Mutating a minibinder against an RNA polymerase alpha domain

The target is an RNA polymerase alpha subunit C-terminal domain-containing protein from the Terrabacteria group.

Target sequence: MTEANSGHPFPPGMSRPALQALEVAGITSLEDIARHSEAELLKLHGFGPKSIRILRPALEQIGLAFAESGKKR

Starting binder: SLRRLRRERVREIVEDAIDALASSYAGRGYPLFLRMSREFSEDAYELAEKGGFTEEDVEEIRRLLERYFGEEALRRSARDLGELYEELRELAQ

Modelled complex:
Amino acid sequence: MTEANSGHPFPPGMSRPALQALEVAGITSLEDIARHSEAELLKLHGFGPKSIRILRPALEQIGLAFAESGKKR
Amino acid sequence: SLRRLRRERVREIVEDAIDALASSYAGRGYPLFLRMSREFSEDAYELAEKGGFTEEDVEEIRRLLERYFGEEALRRSARDLGELYEELRELAQ
């Protein structure tokens, strides 16, 4: 069973490898990003410090933040 | 200026390369990775600042990556790094 994805899209400036990594991981919105810690996301090939720098302000704009490292929400 | 624009493009390309390498250092290696990335970036940006940017400068960036990062990390990211070299060569003509 497949549910439709919804939520805020990623901001401009994300690299193609980062967007592909997120898509493969099933992460398709800023709300999905917020379910993961920076450390978890950094394990994705192509996702790194630049991706974090772009996503953090976008999350803050909608009242979200990366999850805490090493803990689930 | 054209020098500022070239420096900005080199910075963007270098940052993309660092993002490609980051997953090889996730976890305990990440702080050292950030230090290595900063030092690599400073050396790479110096090449963009010295007047002229040539294919030899692109090769020097390749050697800098090999100096700062492990062979396995470079191998895992070889496809993304190949794209970086193509983008840098577009600046080097």
């Amino acid at each position: 069973m497949t549910e439709a994805n919804s939520g805020h899209p990623f901001p401009p400036g994300m690299s193609r490898p980062a967007l592909q990594a997120l898509e493969v991981a099933g992460i398709t919105s800023l709300e999905d990003i917020a379910r993961h810690s920076e450390a978890e996301l950094l394990k994705l090939h192509g996702f790194g410090p630049k991706s974090i720098r772009i996503l953090r302000p976008a999350l803050e704009q909608i009242g979200l933040a990366f999850a805490e490292s090493g803990k689930k929400r | 200026s054209l020098r500022r624009l070239r420096r900005e493009r080199v910075r963007e390309i270098v940052e993309d390369a660092i993002d490609a390498l980051a997953s090889s250092y996730a976890g305990r290696g990440y702080p050292l990775f950030l230090r290595m990335s900063r030092e690599f970036s400073e050396d790479a940006y110096e090449l963009a600042e010295k007047g002229g940017f040539t294919e030899e400068d692109v090769e020097e960036i390749r050697r800098l990556l090999e100096r700062y990062f492990g062979e396995e990390a470079l191998r895992r990211s070889a496809r993304d790094l190949g794209e970086l070299y193509e983008e840098l060569r577009e600046l080097a003509q």

All structures and changes in binding described here are computed predictions, not measurements.

Problem 1. The starting design, our first parent, has no reliable placement on the target, so its contacts are unknown. What follows from mutating its Glu15 to Tyr, Asp19 to His, Ala26 to Tyr and Ser77 to Thr?

Solution. The variant ranks lower. It cannot be placed reliably either, so contacts offer no explanation.

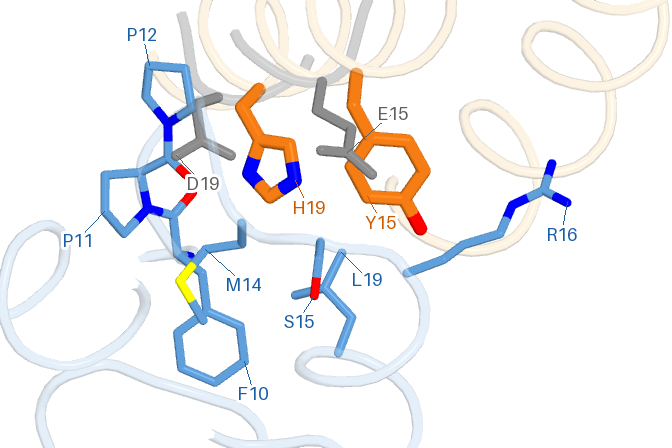
Asp19 to His and Glu15 to Tyr near target Met14, Ser15 and Arg16, with the parent laid onto the variant's pose (old side chains gray, new orange, target blue). Dashes in these pictures mark polar contacts in a single prediction; the text follows the consensus of the predictions, so the two can differ.

Problem 2. Binder Ile18, in helix 1, has no known partner. How does Ile18 to Arg fare?

Solution. It is predicted to weaken binding. The pose stays uncertain, and so does the cause.

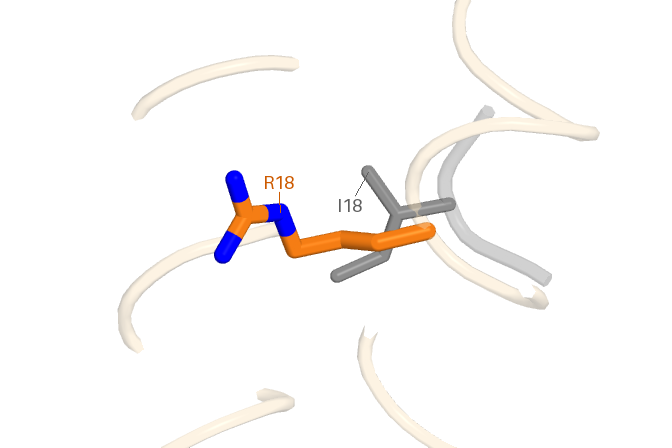
Ile18 to Arg, with the parent laid onto the variant's pose and no target residue near enough to draw.

Problem 3. Binder Ala22, on the same helix, also lacks defined contacts. What does Ala22 to Ser do?

Solution. The variant comes out behind in the prediction, with no dependable interface to show what the added hydroxyl does.

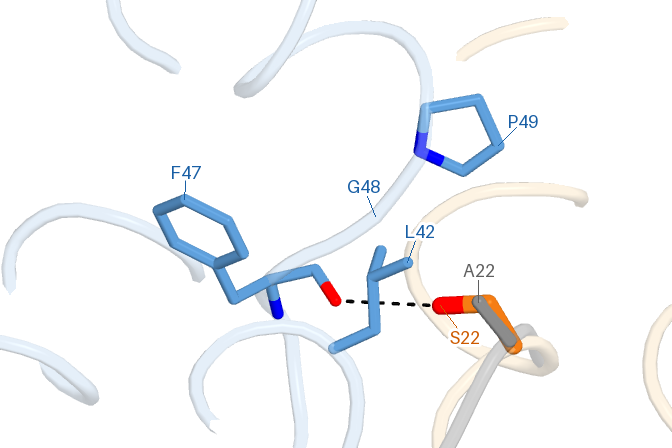
Ala22 to Ser, with target Leu42, Phe47, Gly48 and Pro49.

Problem 4. Binder Leu34 lies in helix 2, its contacts unknown. What happens with Leu34 to Ile?

Solution. The variant ranks about the same. Ile34 rests against target Pro49, but this nonpolar contact brings no clear advantage, and the mutation is not kept.

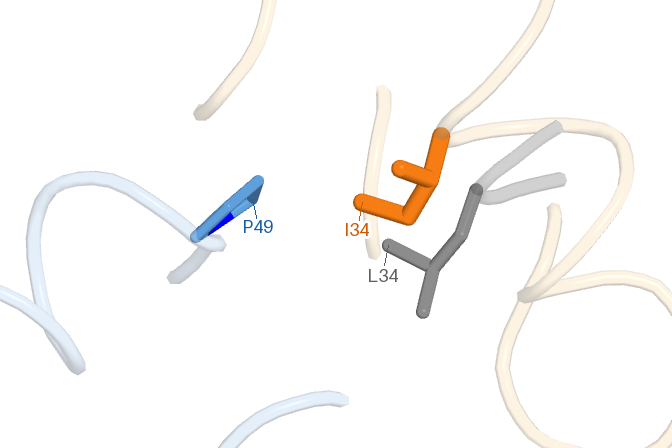
Leu34 to Ile, with target Pro49.

Problem 5. The parent still has no defined interface. How does it respond to Glu15 to Trp, Ile18 to Trp, Ala26 to Glu and Leu34 to Tyr?

Solution. This variant is expected to be a weaker binder. The added aromatic rings yield no settled pose, and no one mutation can be blamed.

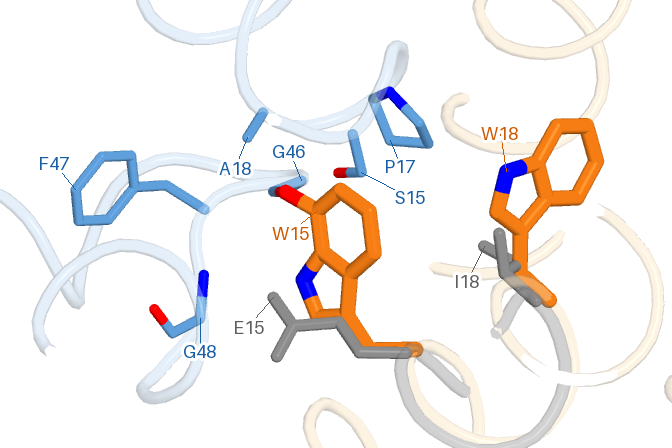
Glu15 to Trp and Ile18 to Trp near target Pro17, Gly46 and Phe47, with the parent laid onto the variant's pose.

Problem 6. Binder Glu12 is in helix 1 and Gly27 in the following loop, neither with known contacts. What comes of Glu12 to Asp with Gly27 to Asp?

Solution. The pair is predicted to boost binding greatly, and this variant becomes the parent. The binder now has a well-defined pose. Its Asp27 lies against target Lys43 and forms a salt bridge with it, while Asp12 grazes target Lys50. The new charge pair plausibly anchors the loop, though neither mutation is tested alone.

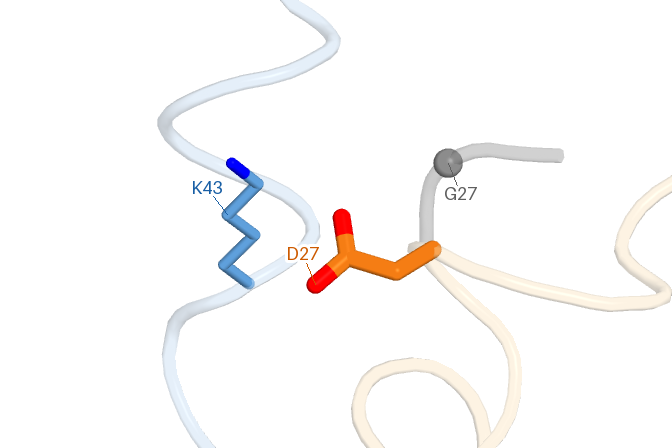
Gly27 to Asp, with target Lys43.

Problem 7. Binder Ala20, in helix 1, lightly touches target His45 and Gly46. What is the effect of Ala20 to His?

Solution. The variant ranks lower. His20 leans on target Pro17 instead, which suggests that the ring fits poorly where the methyl group sat.

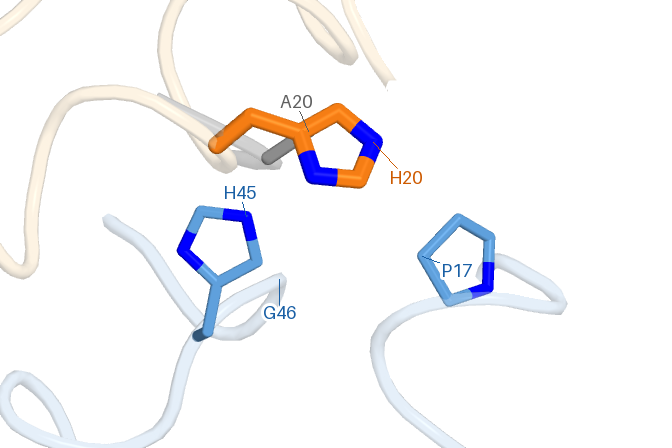
Ala20 to His, with target Pro17, His45 and Gly46.

Problem 8. Binder Asp16 forms a salt bridge with target Lys50, and Ala22 skims target Leu42 and Phe47 through Pro49. Binder Ser23 meets target Lys43 and hydrogen bonds to His45, while binder Tyr30 rests on target Leu42. What about Asp16 to His, Ala22 to Asn, Ser23 to Tyr and Tyr30 to Phe?

Solution. Together they are predicted to weaken binding sharply, and the pose becomes unreliable. Losing an acid and crowding two small positions are both plausible causes.

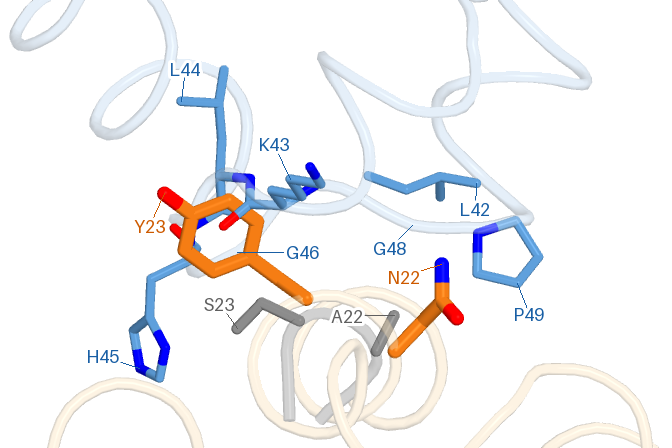
Ser23 to Tyr and Ala22 to Asn, laid onto the parent's pose, with target Leu42, Lys43, His45 and Pro49.

Problem 9. Binder Glu15 lies along target Lys50 and pairs with Arg53. Binder Asp27 and Tyr30 engage target Lys43 and Leu42 respectively, while binder Glu87 has no regular partner. How do Glu15 to Asp, Asp27 to Asn, Tyr30 to Val and Glu87 to Asp fare?

Solution. The variant comes out far behind in the prediction and has no clear placement. Asn cannot keep the salt bridge to Lys43, and the shorter Asp15 and Val30 may not reach their partners, but these effects cannot be separated.

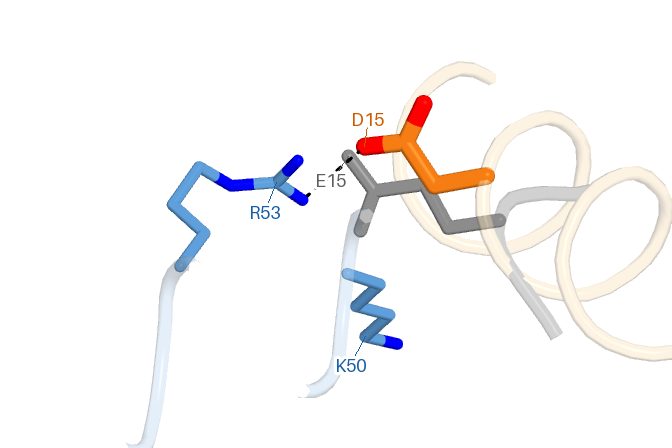
Glu15 to Asp, with target Lys50 and Arg53.

Problem 10. Ala26, in the binder's loop, nestles against target Leu42 and Lys43, while Glu83 in its helix 4 makes no lasting contact. What do Ala26 to Met and Glu83 to Leu do?

Solution. They are predicted to diminish binding. Met26 keeps the same neighbours and Leu83 gains none, but binder Asp27 loses its salt bridge to target Lys43. The longer methionine may disturb that pairing.

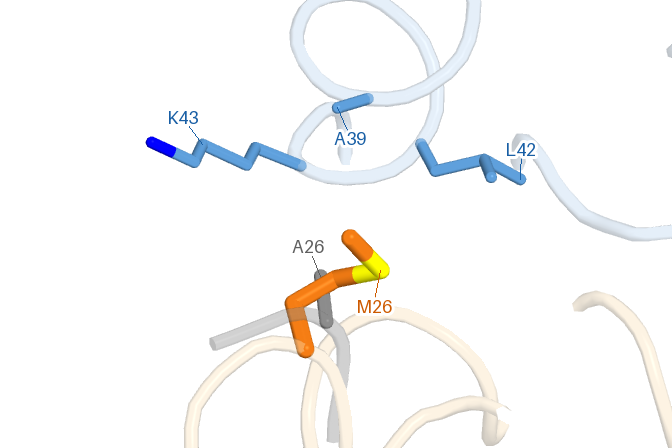
Ala26 to Met, with target Ala39, Leu42 and Lys43.

Problem 11. Binder Asp12 and Ser77 just brush target Lys50 and His45 respectively, and binder Met36 and Gln93 have no consistent contacts. What results from Asp12 to Ser, Met36 to Leu, Ser77 to Asn and Gln93 to Arg?

Solution. The variant is expected to be a much weaker binder, with an uncertain pose. Removing negative charge near Lys50 may contribute, but such light contacts hardly explain so large a drop.

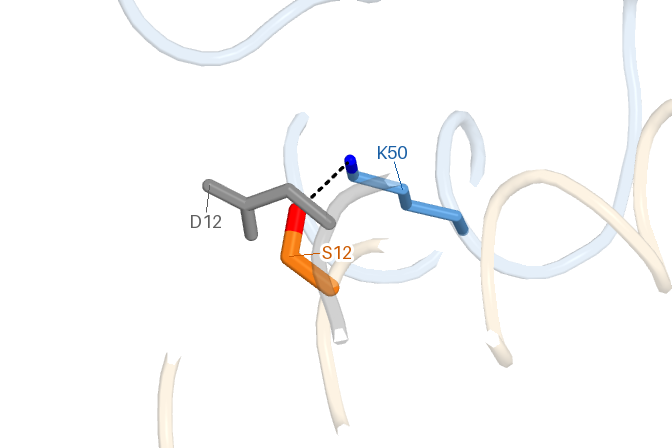
Asp12 to Ser, with target Lys50.

Problem 12. Binder Arg7, Glu8 and Ala17 in helix 1, and Arg28 in the loop, make no sustained contact with the target. What happens with Arg7 to Glu, Glu8 to Arg, Ala17 to Leu and Arg28 to Glu?

Solution. The variant ranks higher and becomes the parent. Contacts do not explain this: none of the new residues steadily touches the target, and binder Ser23 loses its hydrogen bond to target His45. A more negative binder may suit this basic site, or Leu17 may stabilize the binder's fold.

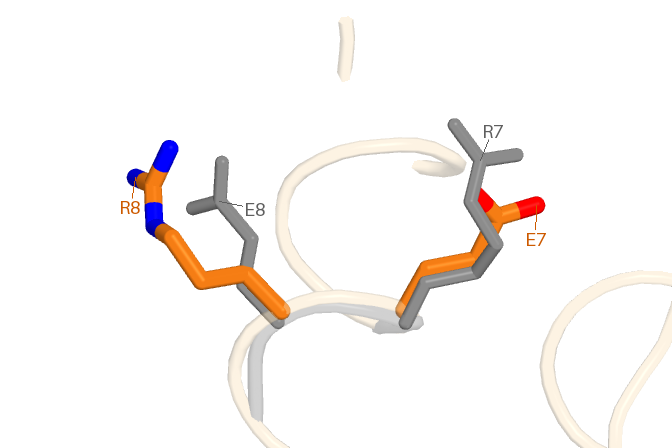
Arg7 to Glu and Glu8 to Arg, with no target residue near enough to draw.

Problem 13. Binder Leu84, in helix 4, has no regular partner on the target. What does Leu84 to Phe do?

Solution. It is predicted to strengthen binding and is carried forward. Phe84 settles against target Pro17, and binder Asp12 gains a salt bridge to target Lys50. Aromatic rings pack well against proline, so Phe probably reaches a surface that Leu could not.

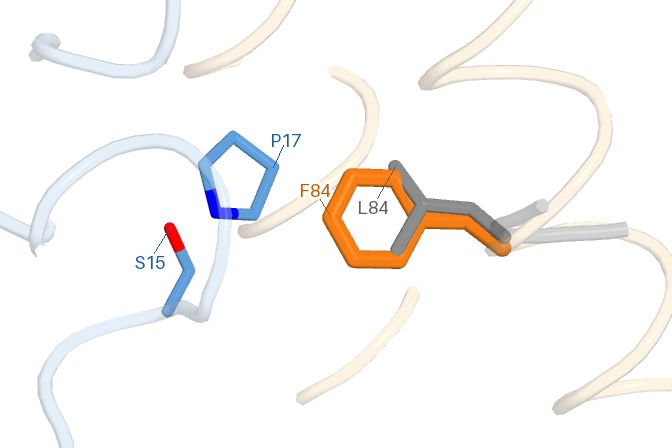
Leu84 to Phe, with target Ser15 and Pro17.

Problem 14. Binder Asp19 sits against target Phe47, Gly48 and Lys50, hydrogen bonding to the backbone of Gly48, Lys50 and Ser51 and to the Ser51 side chain. Binder Glu15 meets target Lys50 and Arg53, binder Arg76 grazes target His45, and binder Asp80 rests on target Pro17. How do Glu15 to Thr, Asp19 to Leu, Arg76 to Leu and Asp80 to Leu fare?

Solution. The variant ranks far lower and loses its defined pose. Asp19 appears to cap the start of a target helix, where exposed backbone NH groups favor a carboxylate. Leucine cannot do this, although the lost salt bridge to Arg53 and the other mutations may also matter.

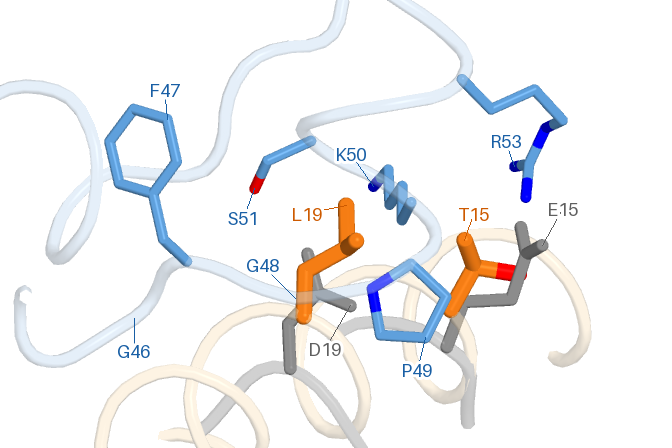
Asp19 to Leu and Glu15 to Thr, laid onto the parent's pose, with target Gly48, Lys50, Ser51 and Arg53.

Problem 15. Binder Asp19 makes those same hydrogen bonds, and one turn along, Ser23 lies against target Lys43. What follows from Asp19 to Glu with Ser23 to Asp?

Solution. The pair is predicted to diminish binding severely, leaving no trustworthy pose. Negative charge alone is apparently not enough. Glu19 may be too long for the hydrogen bond geometry, or Asp23 may fit badly where serine sat.

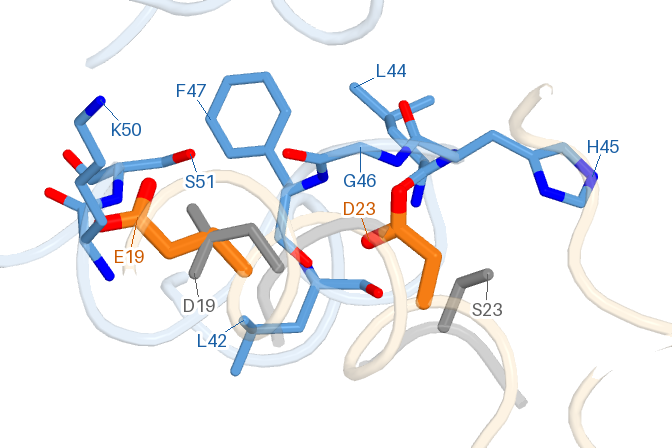
Asp19 to Glu and Ser23 to Asp, laid onto the parent's pose, with target His45, Phe47, Lys50 and Ser51.

Problem 16. Gly29, in the binder's loop, makes no persistent target contact. What is the effect of Gly29 to Asn?

Solution. Predicted binding is about unchanged, and the parent stays. Asn29 finds no partner. Binder Asp80 shifts from target Pro17 to His45, binder Phe84 leaves Pro17, and the salt bridge from binder Asp12 to target Lys50 is lost. These contacts may therefore be dispensable, which tempers the explanation offered for Phe84.

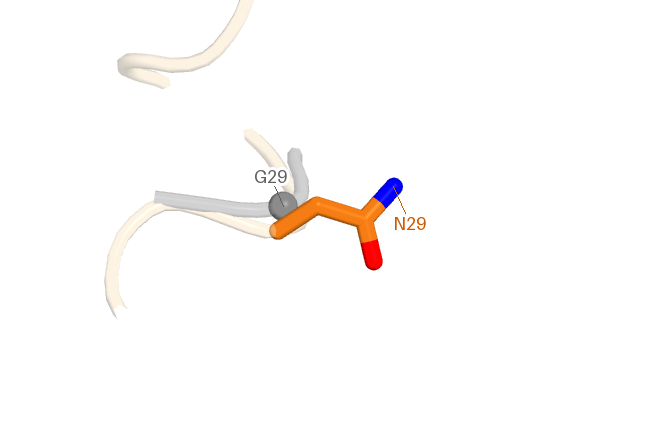
Gly29 to Asn, with no target residue near enough to draw.

Problem 17. Binder Asp16 pairs with target Lys50, Tyr30 lies on target Leu42, Leu34 brushes target Pro49, and Asp80 meets target Pro17. What comes of Asp16 to Glu, Tyr30 to Trp, Leu34 to Val and Asp80 to Lys?

Solution. The variant comes out far behind in the prediction and cannot be placed with confidence. Trp30 may be too bulky, or the basic target may repel Lys80, but no single cause is isolated.

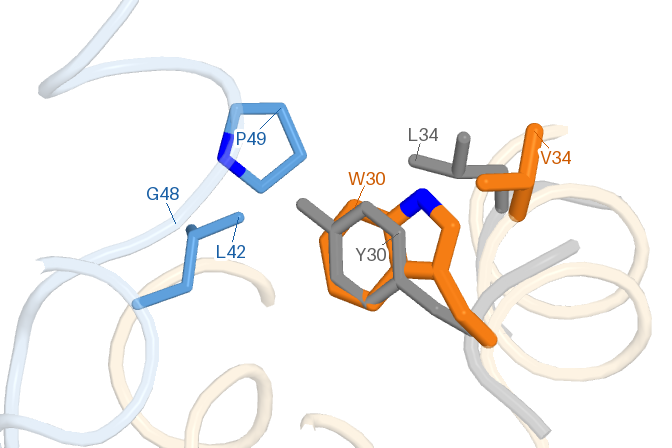
Tyr30 to Trp and Leu34 to Val, laid onto the parent's pose, with target Leu42, Gly48 and Pro49.

The best design is the variant from Problem 13, which has a confidently modelled interface and is expected to be a much stronger binder than the start. It carries Arg7 to Glu, Glu8 to Arg, Glu12 to Asp, Ala17 to Leu, Gly27 to Asp, Arg28 to Glu and Leu84 to Phe.

Final binder: SLRRLRERRVRDIVEDLIDALASSYADEGYPLFLRMSREFSEDAYELAEKGGFTEEDVEEIRRLLERYFGEEALRRSARDLGEFYEELRELAQ

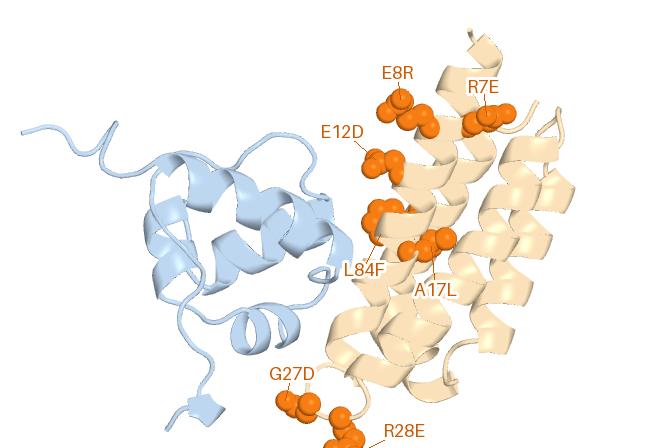
The final complex, with the target pale blue, the binder pale orange and side chains that differ from the start as orange spheres.

The predictions favor well-placed acids on the binder: Asp12 and Asp16 at target Lys50, Glu15 at target Arg53, Asp27 at target Lys43, and Asp19 at the target backbone around Gly48 to Ser51. They also favor nonpolar packing, with binder Ile18 and Phe33 on target Pro49, Tyr30 on target Leu42, and Phe84, alongside Asp80, on target Pro17. Small side chains appear to suit binder positions 20, 22, 23 and 26.

The predictions argue against enlarging those small residues, removing the interface acids or changing the length of those at 15, 16 and 19, and replacing Tyr30. Most of these warnings come from combined mutations, so they are firmer as a pattern than for any one position.